# Mutations at the interface of a minibinder and a Clostridiaceae radical SAM protein

The binder covered a surface made of an exposed β-strand edge, the loops next to it and one face of a neighboring helix. This surface belonged to a radical SAM protein from Clostridiaceae, and the sequence used may represent one domain of it. Every statement about binding comes from a prediction, and the structures too were computed rather than measured.

Target sequence: MPCGINNLLIGGYNDSREEIERLCSWIAEIDKNIPLHLSRYYPTYKFNAPATAVESIIRAREIAKKYLNYVYIGNVSNIDNSTYCPRCNNILVERKGYATRVLVDSNKCPDCGETIKIII

Starting minibinder, 63 residues: PPGAILHIARIDGEPFLGIQLPGERAFELTPYDSAERFLRAHRKASEDEALKAVVRRFFEQNQ

Modelled complex:
């Protein structure tokens, strides 16, 4: 399994549609199955900017899903971070708060047979 | 399986990177001007060929 990528989204700096598509395009050229995390910036890092709007991060995830098979949101509470089949959108791993429930018993989607490339 | 996580952000065109190896809780997101400078600063990460390829491609896509 190759590494995962976390992109820290900072409002007004790197959260435009064009920037998200450019990011996801080069990741997809390597491997569409690389897990991408899109994380909310908070001012506690070495850069003083407002915390990123949650709506902007959700939009970025929707854009990224057009390019990549596994996209997650970081640093946002009460967000759906379940893993879904990239072909048919069947839920494979349910995540609620800190609880995780694996809903499959093989590396194949039970609904459509798509090979699941991410470790659950 | 769990693996390294490459953390990135582009701020005013400047690439910031950090690496979080398996089992590590913390990382630093700092600017680098080349893949070679990043990899030289992170010797354990430079031993992972898949990670090195991703880092190099990230810098190549800044054209």
């Amino acid at each position: 399994m190759p590494c995962g990528i976390n992109n820290l989204l900072i409002g007004g700096y790197n959260d435009s549609r064009e920037e998200i598509e450019r990011l996801c395009s080069w990741i997809a050229e390597i491997d569409k199955n690389i897990p991408l995390h899109l994380s909310r910036y908070y001012p506690t890092y070495k850069f003083n900017a407002p915390a990123t709007a949650v709506e902007s991060i959700i939009r970025a995830r929707e854009i990224a899903k057009k390019y990549l098979n596994y996209v997650y949101i970081g640093n946002v509470s009460n967000i759906d971070n379940s893993t879904y089949c990239p072909r048919c959108n069947n839920i494979l791993v349910e995540r609620k708060g800190y609880a995780t429930r694996v809903l499959v018993d093989s590396n194949k989607c039970p609904d459509c047979g798509e090979t699941i490339k991410i470790i659950i | 399986p769990p693996g390294a996580i490459l953390h990135i952000a582009r701020i005013d065109g400047e690439p910031f990177l950090g690496i979080q190896l398996p089992g590590e809780r913390a990382f630093e997101l700092t600017p680098y001007d080349s893949a070679e400078r990043f990899l030289r600063a992170h010797r354990k990460a430079s031993e992972d060929e898949a990670l090195k390829a991703v880092v190099r491609r990230f810098f190549e896509q800044n054209q």

In the starting model, the binder's first strand paired with the target's edge through backbone hydrogen bonds to target Gly4, Asn6 and Leu8. At the end of that strand, binder Arg10 formed a salt bridge with target Glu19, and binder Ile11 lay against target Ile10, Tyr13 and Phe47. The binder's third helix gathered Val54, Arg57, Phe58 and Gln61 around target Trp26.

A script chose the mutations. Each variant was made from the best design so far, called the incumbent, and compared with it.

## L6A and R10W

The combination of L6A and R10W was strongly disfavored by the calculation. Both sites lay in the binder's first strand, and both kept their backbone hydrogen bonds. Tryptophan, however, could not replace the salt bridge from binder Arg10 to target Glu19. That loss is a plausible cause, although alanine also suits a strand less well than leucine, and the two effects were not separated. The starting design remained the incumbent.

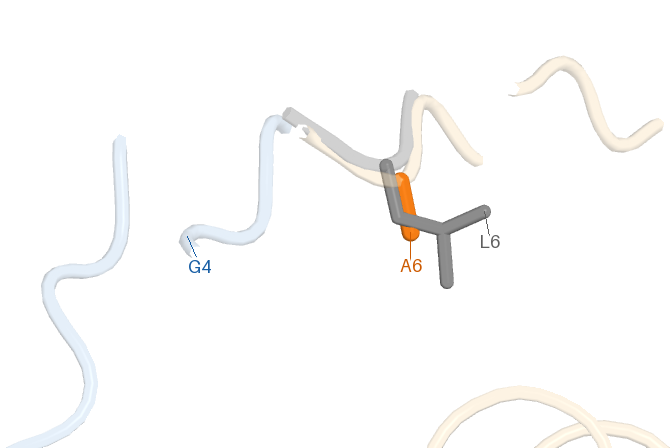
L6A is shown near target Gly4, with the old side chain in gray, the new one in orange and the target in blue. Each close-up shows one of several predicted models, with close polar atoms joined by dashes; the text counts only contacts that most of the models share.

## L51M

With L51M, predicted binding was essentially unchanged. Leu51, in the binder's third helix, had rested on target Cys3, whereas the more flexible methionine only grazed it. Close packing at this spot appeared to matter little, and the mutation was not kept.

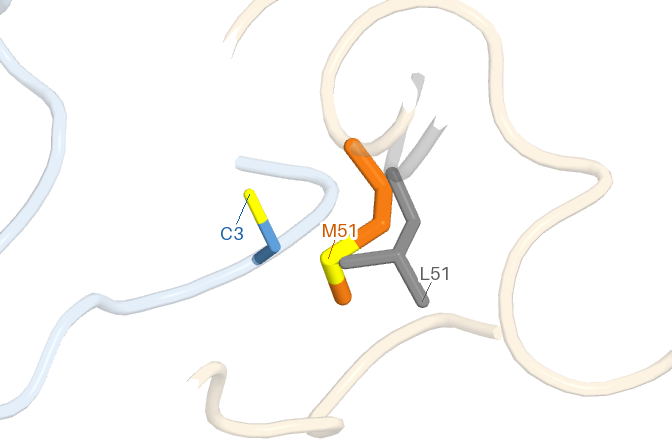
L51M is shown beside target Cys3.

## R57Y and Q61Y

Introducing R57Y and Q61Y left predicted affinity about where it was. On the third helix, binder Tyr57 still covered target Trp26 and Ile30, but met target Glu29 through packing and a hydrogen bond instead of a salt bridge. Binder Tyr61 retained target Trp26 and also reached target Arg22. Meanwhile, binder Ile8 lost its packing against target Ile5 and Asn7. Gains and losses may have canceled, and the incumbent stood.

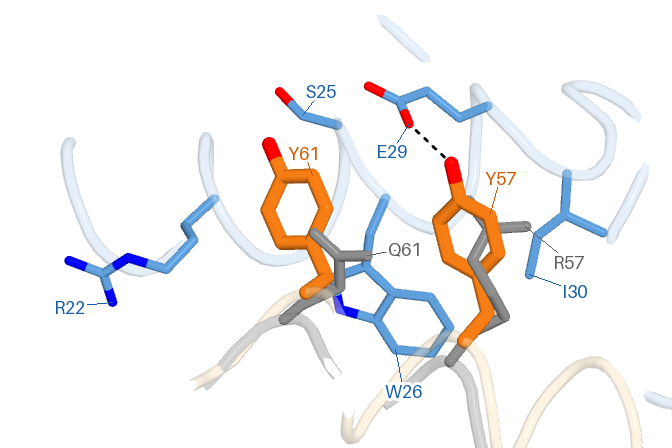
R57Y and Q61Y are shown with target Arg22, Ser25, Trp26, Glu29 and Ile30.

## P1Q, I8W and I11V

The variant carrying P1Q, I8W and I11V was expected to be a weaker binder. The binder's first residue stayed at the fringe of the interface. In the strand, binder Trp8 preserved the backbone pairing, hydrogen-bonded to target Asn7 and exchanged contact with target Ile5 for Leu23. The shorter binder Val11 no longer reached target Ile10, although binder Phe16 gained contact with target Phe47. Excess bulk at position 8 or lost packing at position 11 could be responsible. None of the three was retained.

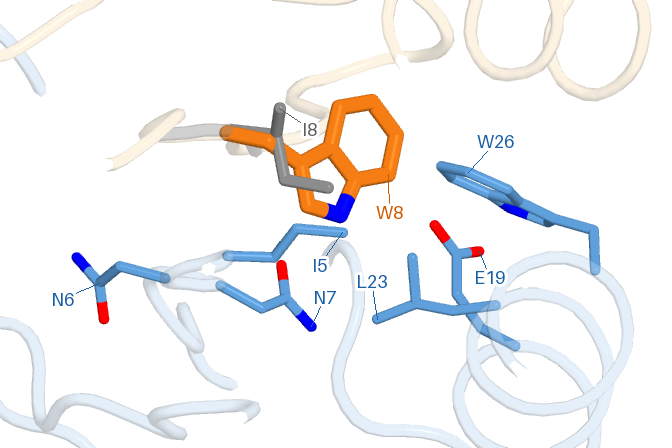
I8W is shown among target Ile5, Asn6, Asn7, Glu19, Leu23 and Trp26.

## A9W and V54L

Predicted affinity decreased with A9W and V54L. Binder Trp9 settled against target Leu8, which alanine had only brushed. In the helix, binder Leu54 kept target Cys3, Ile5 and Ile30 but lost Trp26, and binder Ile8 drew away from target Asn7. Leucine's shape may fit this hydrophobic patch less well than valine's, but the tryptophan could equally have been at fault. The pair was discarded.

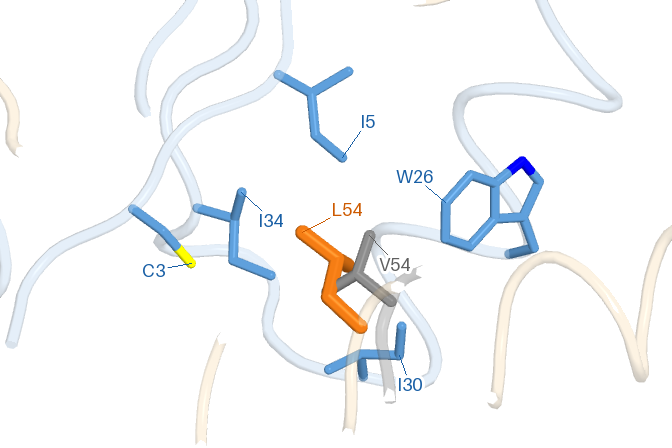
V54L is shown with target Cys3, Ile5, Trp26, Ile30 and Ile34.

## E28M and F58I

Together, E28M and F58I were computed to be neutral. Methionine removed the salt bridge between binder loop residue Glu28 and target Lys46, while binder Ile58 still met target Trp26. Binder Asp48 gained a hydrogen bond to the backbone of target Cys3, and binder Ala53 reached target Ile30, but binder Ile8 and Val54 each lost some packing. Neither that salt bridge nor an aromatic ring at position 58 seemed essential. The incumbent was unchanged.

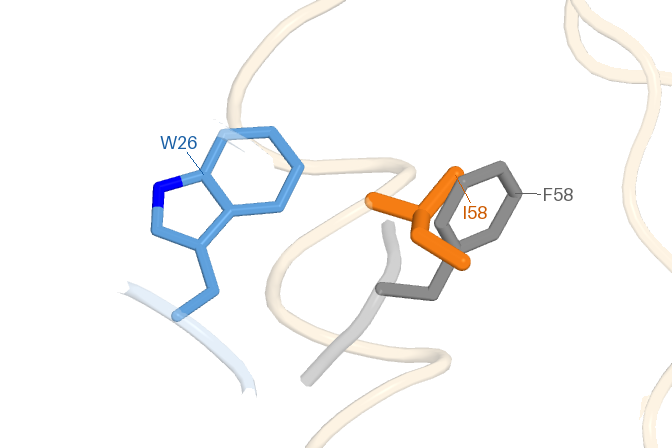
F58I is shown next to target Trp26.

## D12E

D12E made no appreciable difference to predicted binding. In the loop following the binder's first strand, aspartate and glutamate both leaned on target Tyr13. The longer side chain preserved the charge and found no new partner, so Asp12 stayed in the binder.

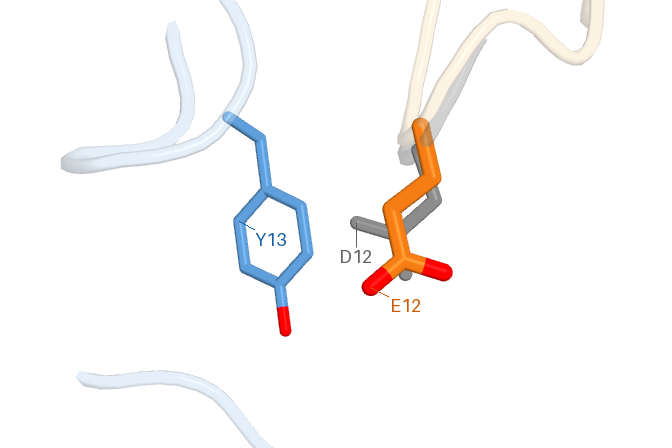
D12E is shown beside target Tyr13.

## A4S

The calculation neither favored nor disfavored A4S. This strand position bonded to target Gly4 through its backbone, which serine could do as well as alanine. Binder Leu51 slipped off target Cys3, again without an evident cost. The mutation was not carried forward.

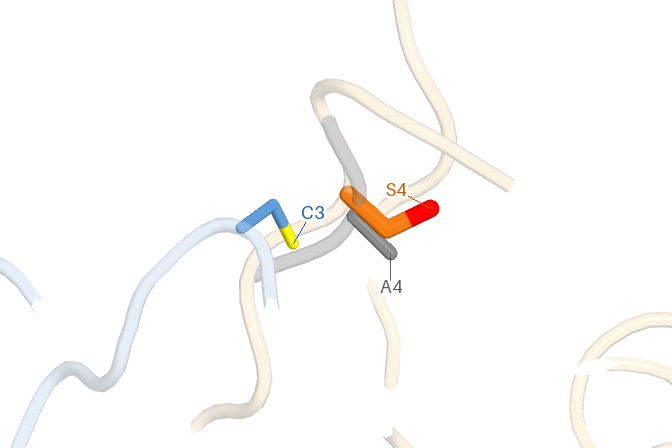
A4S is shown near target Cys3.

## I11R and R57K

Predicted binding was sharply reduced by I11R and R57K. The variant could not be placed reliably on the target, so its contacts were unknown. In the incumbent, binder Ile11 occupied the hydrophobic patch of target Ile10, Tyr13 and Phe47, where a charged arginine would probably be costly. Lysine might also have weakened the pairing of binder position 57 with target Glu29. Both mutations were dropped.

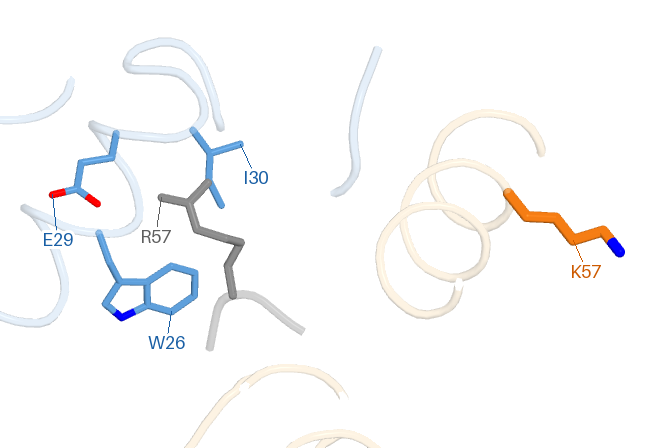
R57K is shown with target Trp26, Glu29 and Ile30, with the variant laid onto the earlier design's pose.

## P1Q and Q61M

The variant with P1Q and Q61M was expected to bind about as well as the incumbent. Binder Gln1 made only glancing contact with target Met1 and Ile119. Binder Met61 lay on target Trp26 as glutamine had, and added a hydrogen bond involving the backbone with target Arg22. The extra bond brought no evident benefit, and neither mutation was adopted.

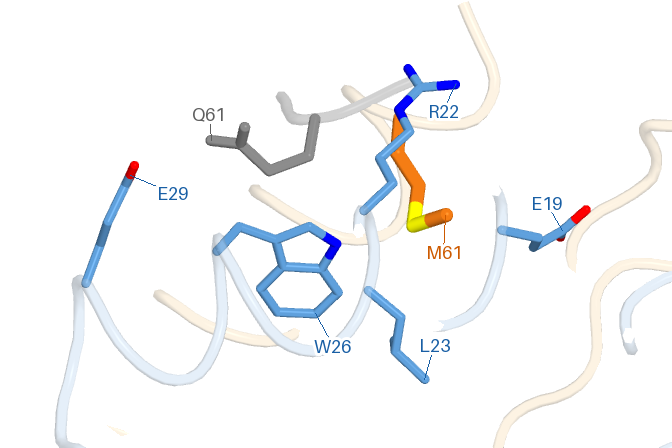
Q61M is shown with target Glu19, Arg22, Leu23, Trp26 and Glu29.

## I5M

Predicted affinity increased with I5M. Isoleucine at this position in the binder's first strand had only skimmed target Gly4, Ile5 and Asn6. Methionine packed against all of them and extended to target His37. Its longer, unbranched side chain probably added a layer of packing over the existing backbone pairing. This variant became the incumbent.

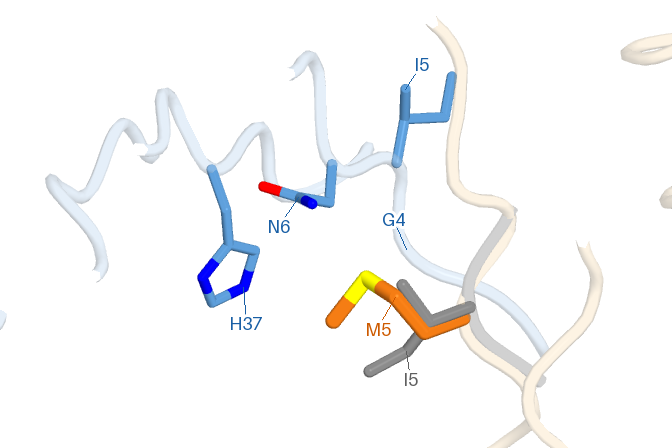
I5M is shown with target Gly4, Ile5, Asn6 and His37.

## L29Q and Q61N

The pair L29Q and Q61N was computed to be unfavorable. Binder loop position 29 lost its faint contact with target Leu8, and the adjacent binder Glu28 lost its salt bridge to target Lys46. Binder Asn61 still touched target Trp26. Because that salt bridge had been lost earlier without a net penalty, the contacts did not clearly explain the result. The I5M design remained the incumbent.

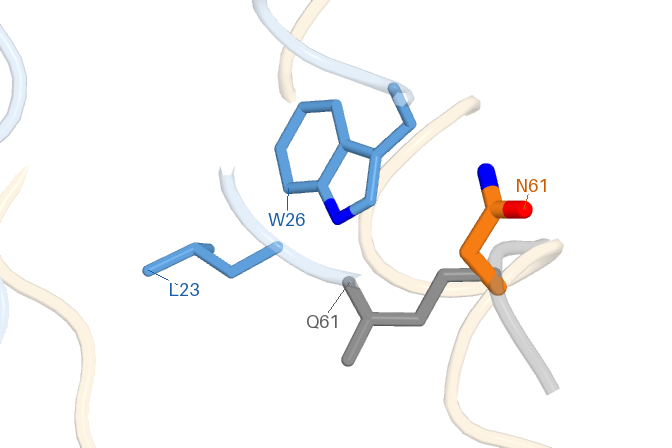
Q61N is shown beside target Leu23 and Trp26.

## D48E

D48E caused a large decrease in predicted affinity. Asp48, in a binder loop, had sat loosely by target Pro2, but the pose shifted and the glutamate lay against target Arg22 and Trp26, forming a salt bridge with the arginine. Despite some new contacts along the target's strand edge, binder Ile8, Leu51 and Val54 lost packing on target Asn7, Cys3 and Ile5, respectively. Binder Arg10 also came close to the like-charged target Arg22. The rearrangement apparently cost more than the new salt bridge supplied, and the mutation was rejected.

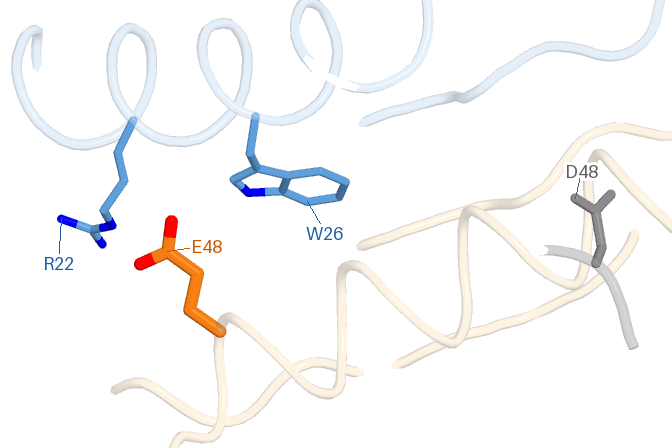
D48E is shown with target Arg22 and Trp26, with the old binder laid onto the new pose.

## A4M and V54I

The calculation favored A4M with V54I. Binder Met4 simply maintained the backbone bond to target Gly4. In the incumbent's model, binder Val54 contacted target Ile5 and Trp26, and isoleucine extended this to target Ile30 and Ile34. Adding a carbon while keeping valine's β-branching may have filled the patch more completely, although no variant tested either mutation alone. Both joined I5M in the new incumbent.

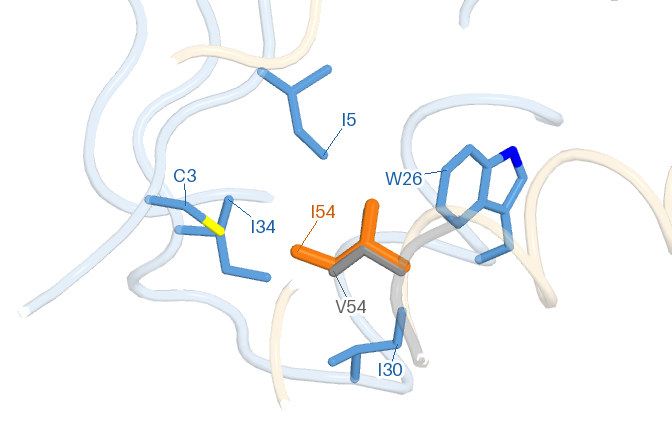
V54I is shown among target Cys3, Ile5, Trp26, Ile30 and Ile34.

## I8F

I8F was expected to give a weaker binder. Phenylalanine kept the strand's backbone bonds and the contact with target Ile5, while trading target Asn7 for Trp26. Binder Met4 and Leu6 even gained contacts with target Pro2 and Cys3, so the contacts alone did not account for the decline. Together with the earlier I8W variant, the result suggested that an aromatic ring fits poorly here. The binder kept Ile8.

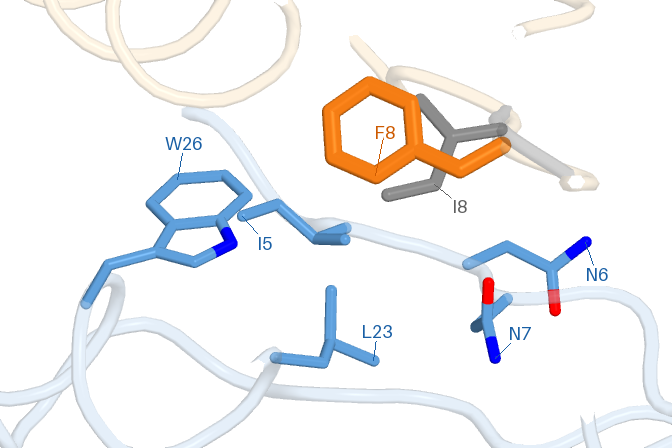
I8F is shown with target Ile5, Asn6, Asn7, Leu23 and Trp26.

## A9S and F58Y

With A9S and F58Y, predicted binding was reduced. Binder Ser9 hydrogen-bonded to target Asn14 and the backbone of target Leu8. Its neighbor, binder Ile8, lost its own backbone bond to that leucine and packed on target Trp26 instead of Ile5 and Asn7. Binder Arg10 regained a salt bridge to target Glu19, absent from the incumbent's model, but approached target Arg22. Binder Tyr58 stayed on target Trp26. The serine hydroxyl may have competed with strand pairing, though a cost from tyrosine could not be excluded. Neither was kept.

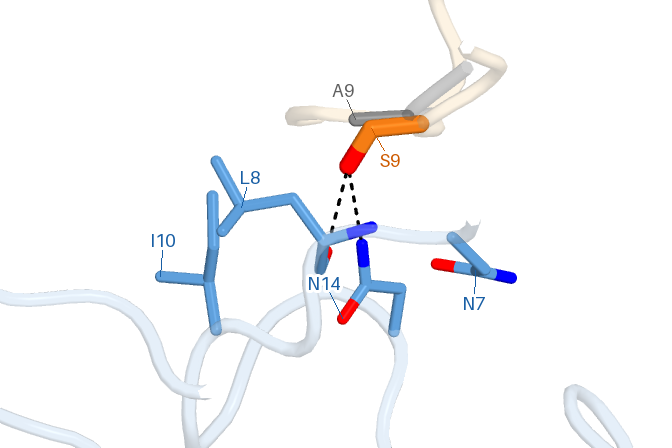
A9S is shown with target Asn7, Leu8, Ile10 and Asn14.

## G3M, A53R and F58L

Predicted binding was improved by G3M, A53R and F58L. Just before the binder's first strand, Gly3 had hardly engaged target Met1 and Pro2, whereas methionine reached a nonpolar cluster of target Cys3, Pro35 and Ile119. In the helix, binder Arg53 lay against target Ile30, presumably through its aliphatic stem, and binder Leu58 maintained contact with target Trp26.

Elsewhere, binder Ala9 gained packing on target Leu8, while binder Ile8 lost target Ile5 and Asn7 and binder Ile54 lost target Ile34. The surface newly covered by positions 3 and 53 plausibly outweighed these losses, but the credit could not be divided. All three mutations passed into the new incumbent.

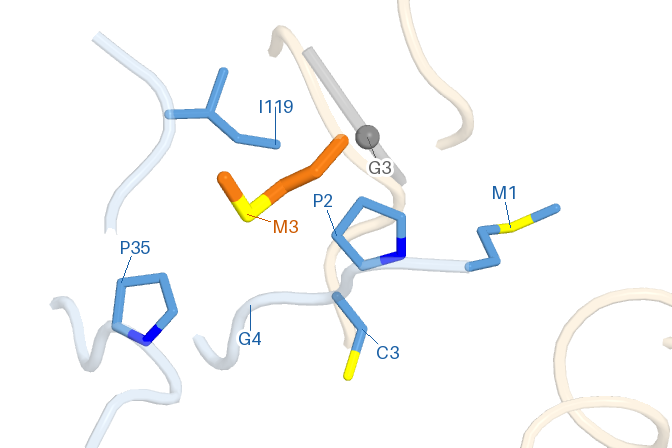
G3M is shown with target Met1, Pro2, Cys3, Gly4, Pro35 and Ile119.

## M4P

M4P was disfavored by the calculation. The backbone hydrogen bond from this binder position to target Gly4 persisted, so no lost contact explained the outcome. Proline lacks an amide hydrogen and restricts backbone geometry, which may suit the start of a pairing strand poorly. The incumbent retained Met4.

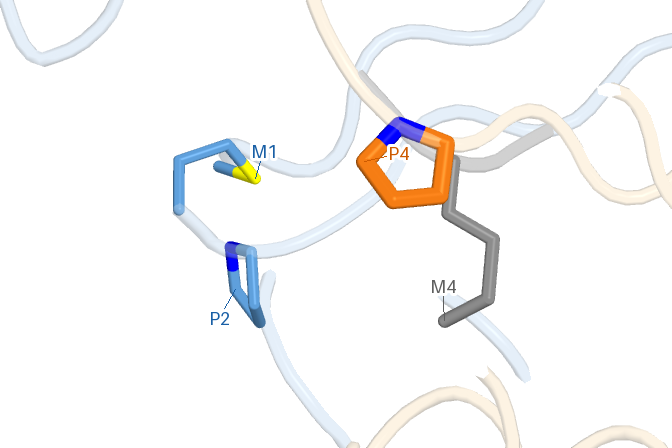
M4P is shown near target Met1 and Pro2.

## M4P, R57K and Q61M

When M4P was combined with R57K and Q61M, predicted affinity decreased. Binder Pro4 kept the bond to target Gly4 and added packing on target Met1. Binder Lys57 stayed on target Trp26 but lacked the salt bridge to target Glu29, while binder Met61 held target Arg22 and lost Trp26. Binder Arg10 also moved near the positive charge of target Arg22.

Proline alone had been unfavorable, so the helix mutations could not be blamed with confidence, and the incumbent stood. Because Lys57 was compatible with a defined pose here, I11R seemed the likelier cause of the earlier loss of one.

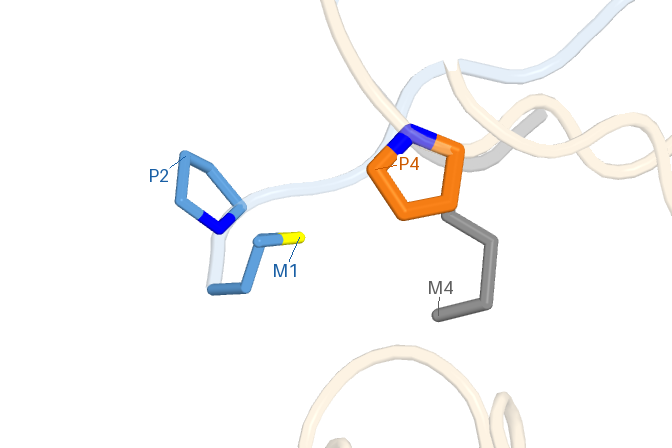
M4P is shown in the triple variant, beside target Met1 and Pro2.

## The accumulated mutations: G3M, A4M, I5M, A53R, V54I and F58L

The best design overall combined I5M, then A4M and V54I, then G3M, A53R and F58L. It was expected to be a much stronger binder than the starting design, and its interface was predicted with confidence. In its final model, binder Ile54 lay against target Ile5, Trp26, Ile27 and Ile30, and the salt bridges to target Glu19 and Glu29 were both present.

Final sequence: PPMMMLHIARIDGEPFLGIQLPGERAFELTPYDSAERFLRAHRKASEDEALKRIVRRLFEQNQ

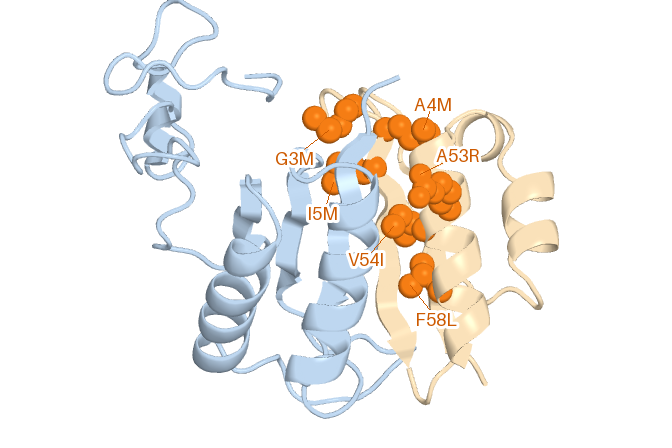
The whole final complex is shown with the target in pale blue, the binder in pale orange and the side chains that differ from the start as orange spheres.

## What the predictions favored on this target

The predictions favored a binder strand paired through positions 4, 6 and 8 with target Gly4, Asn6 and Leu8, supplemented by long, flexible hydrophobic side chains. Methionine at binder position 5, reaching target His37, was the only gain isolated to a single mutation. Methionine at position 3, reaching target Pro35 and Ile119, belonged to a favored combination. At the strand's other end, the favored designs kept binder Arg10 near target Glu19 and binder Ile11 against target Ile10, Tyr13 and Phe47.

On the binder helix, the predictions favored packing around target Trp26 and Ile30, with isoleucine at position 54, leucine at 58 and arginine at 53 and 57, the last paired with target Glu29. Binder positions 12, 51 and 58 tolerated some substitution, as did 57 and 61 when both were tyrosine.

The calculation argued against proline at binder position 4, an aromatic ring at 8 and glutamate at 48. With less certainty, because the mutations came in combinations, it also argued against a charge at 11, replacement of Ala9 and loss of Leu6 or Arg10. New hydrogen bonds and salt bridges brought no predicted gain when existing strand pairing or hydrophobic packing was lost alongside them.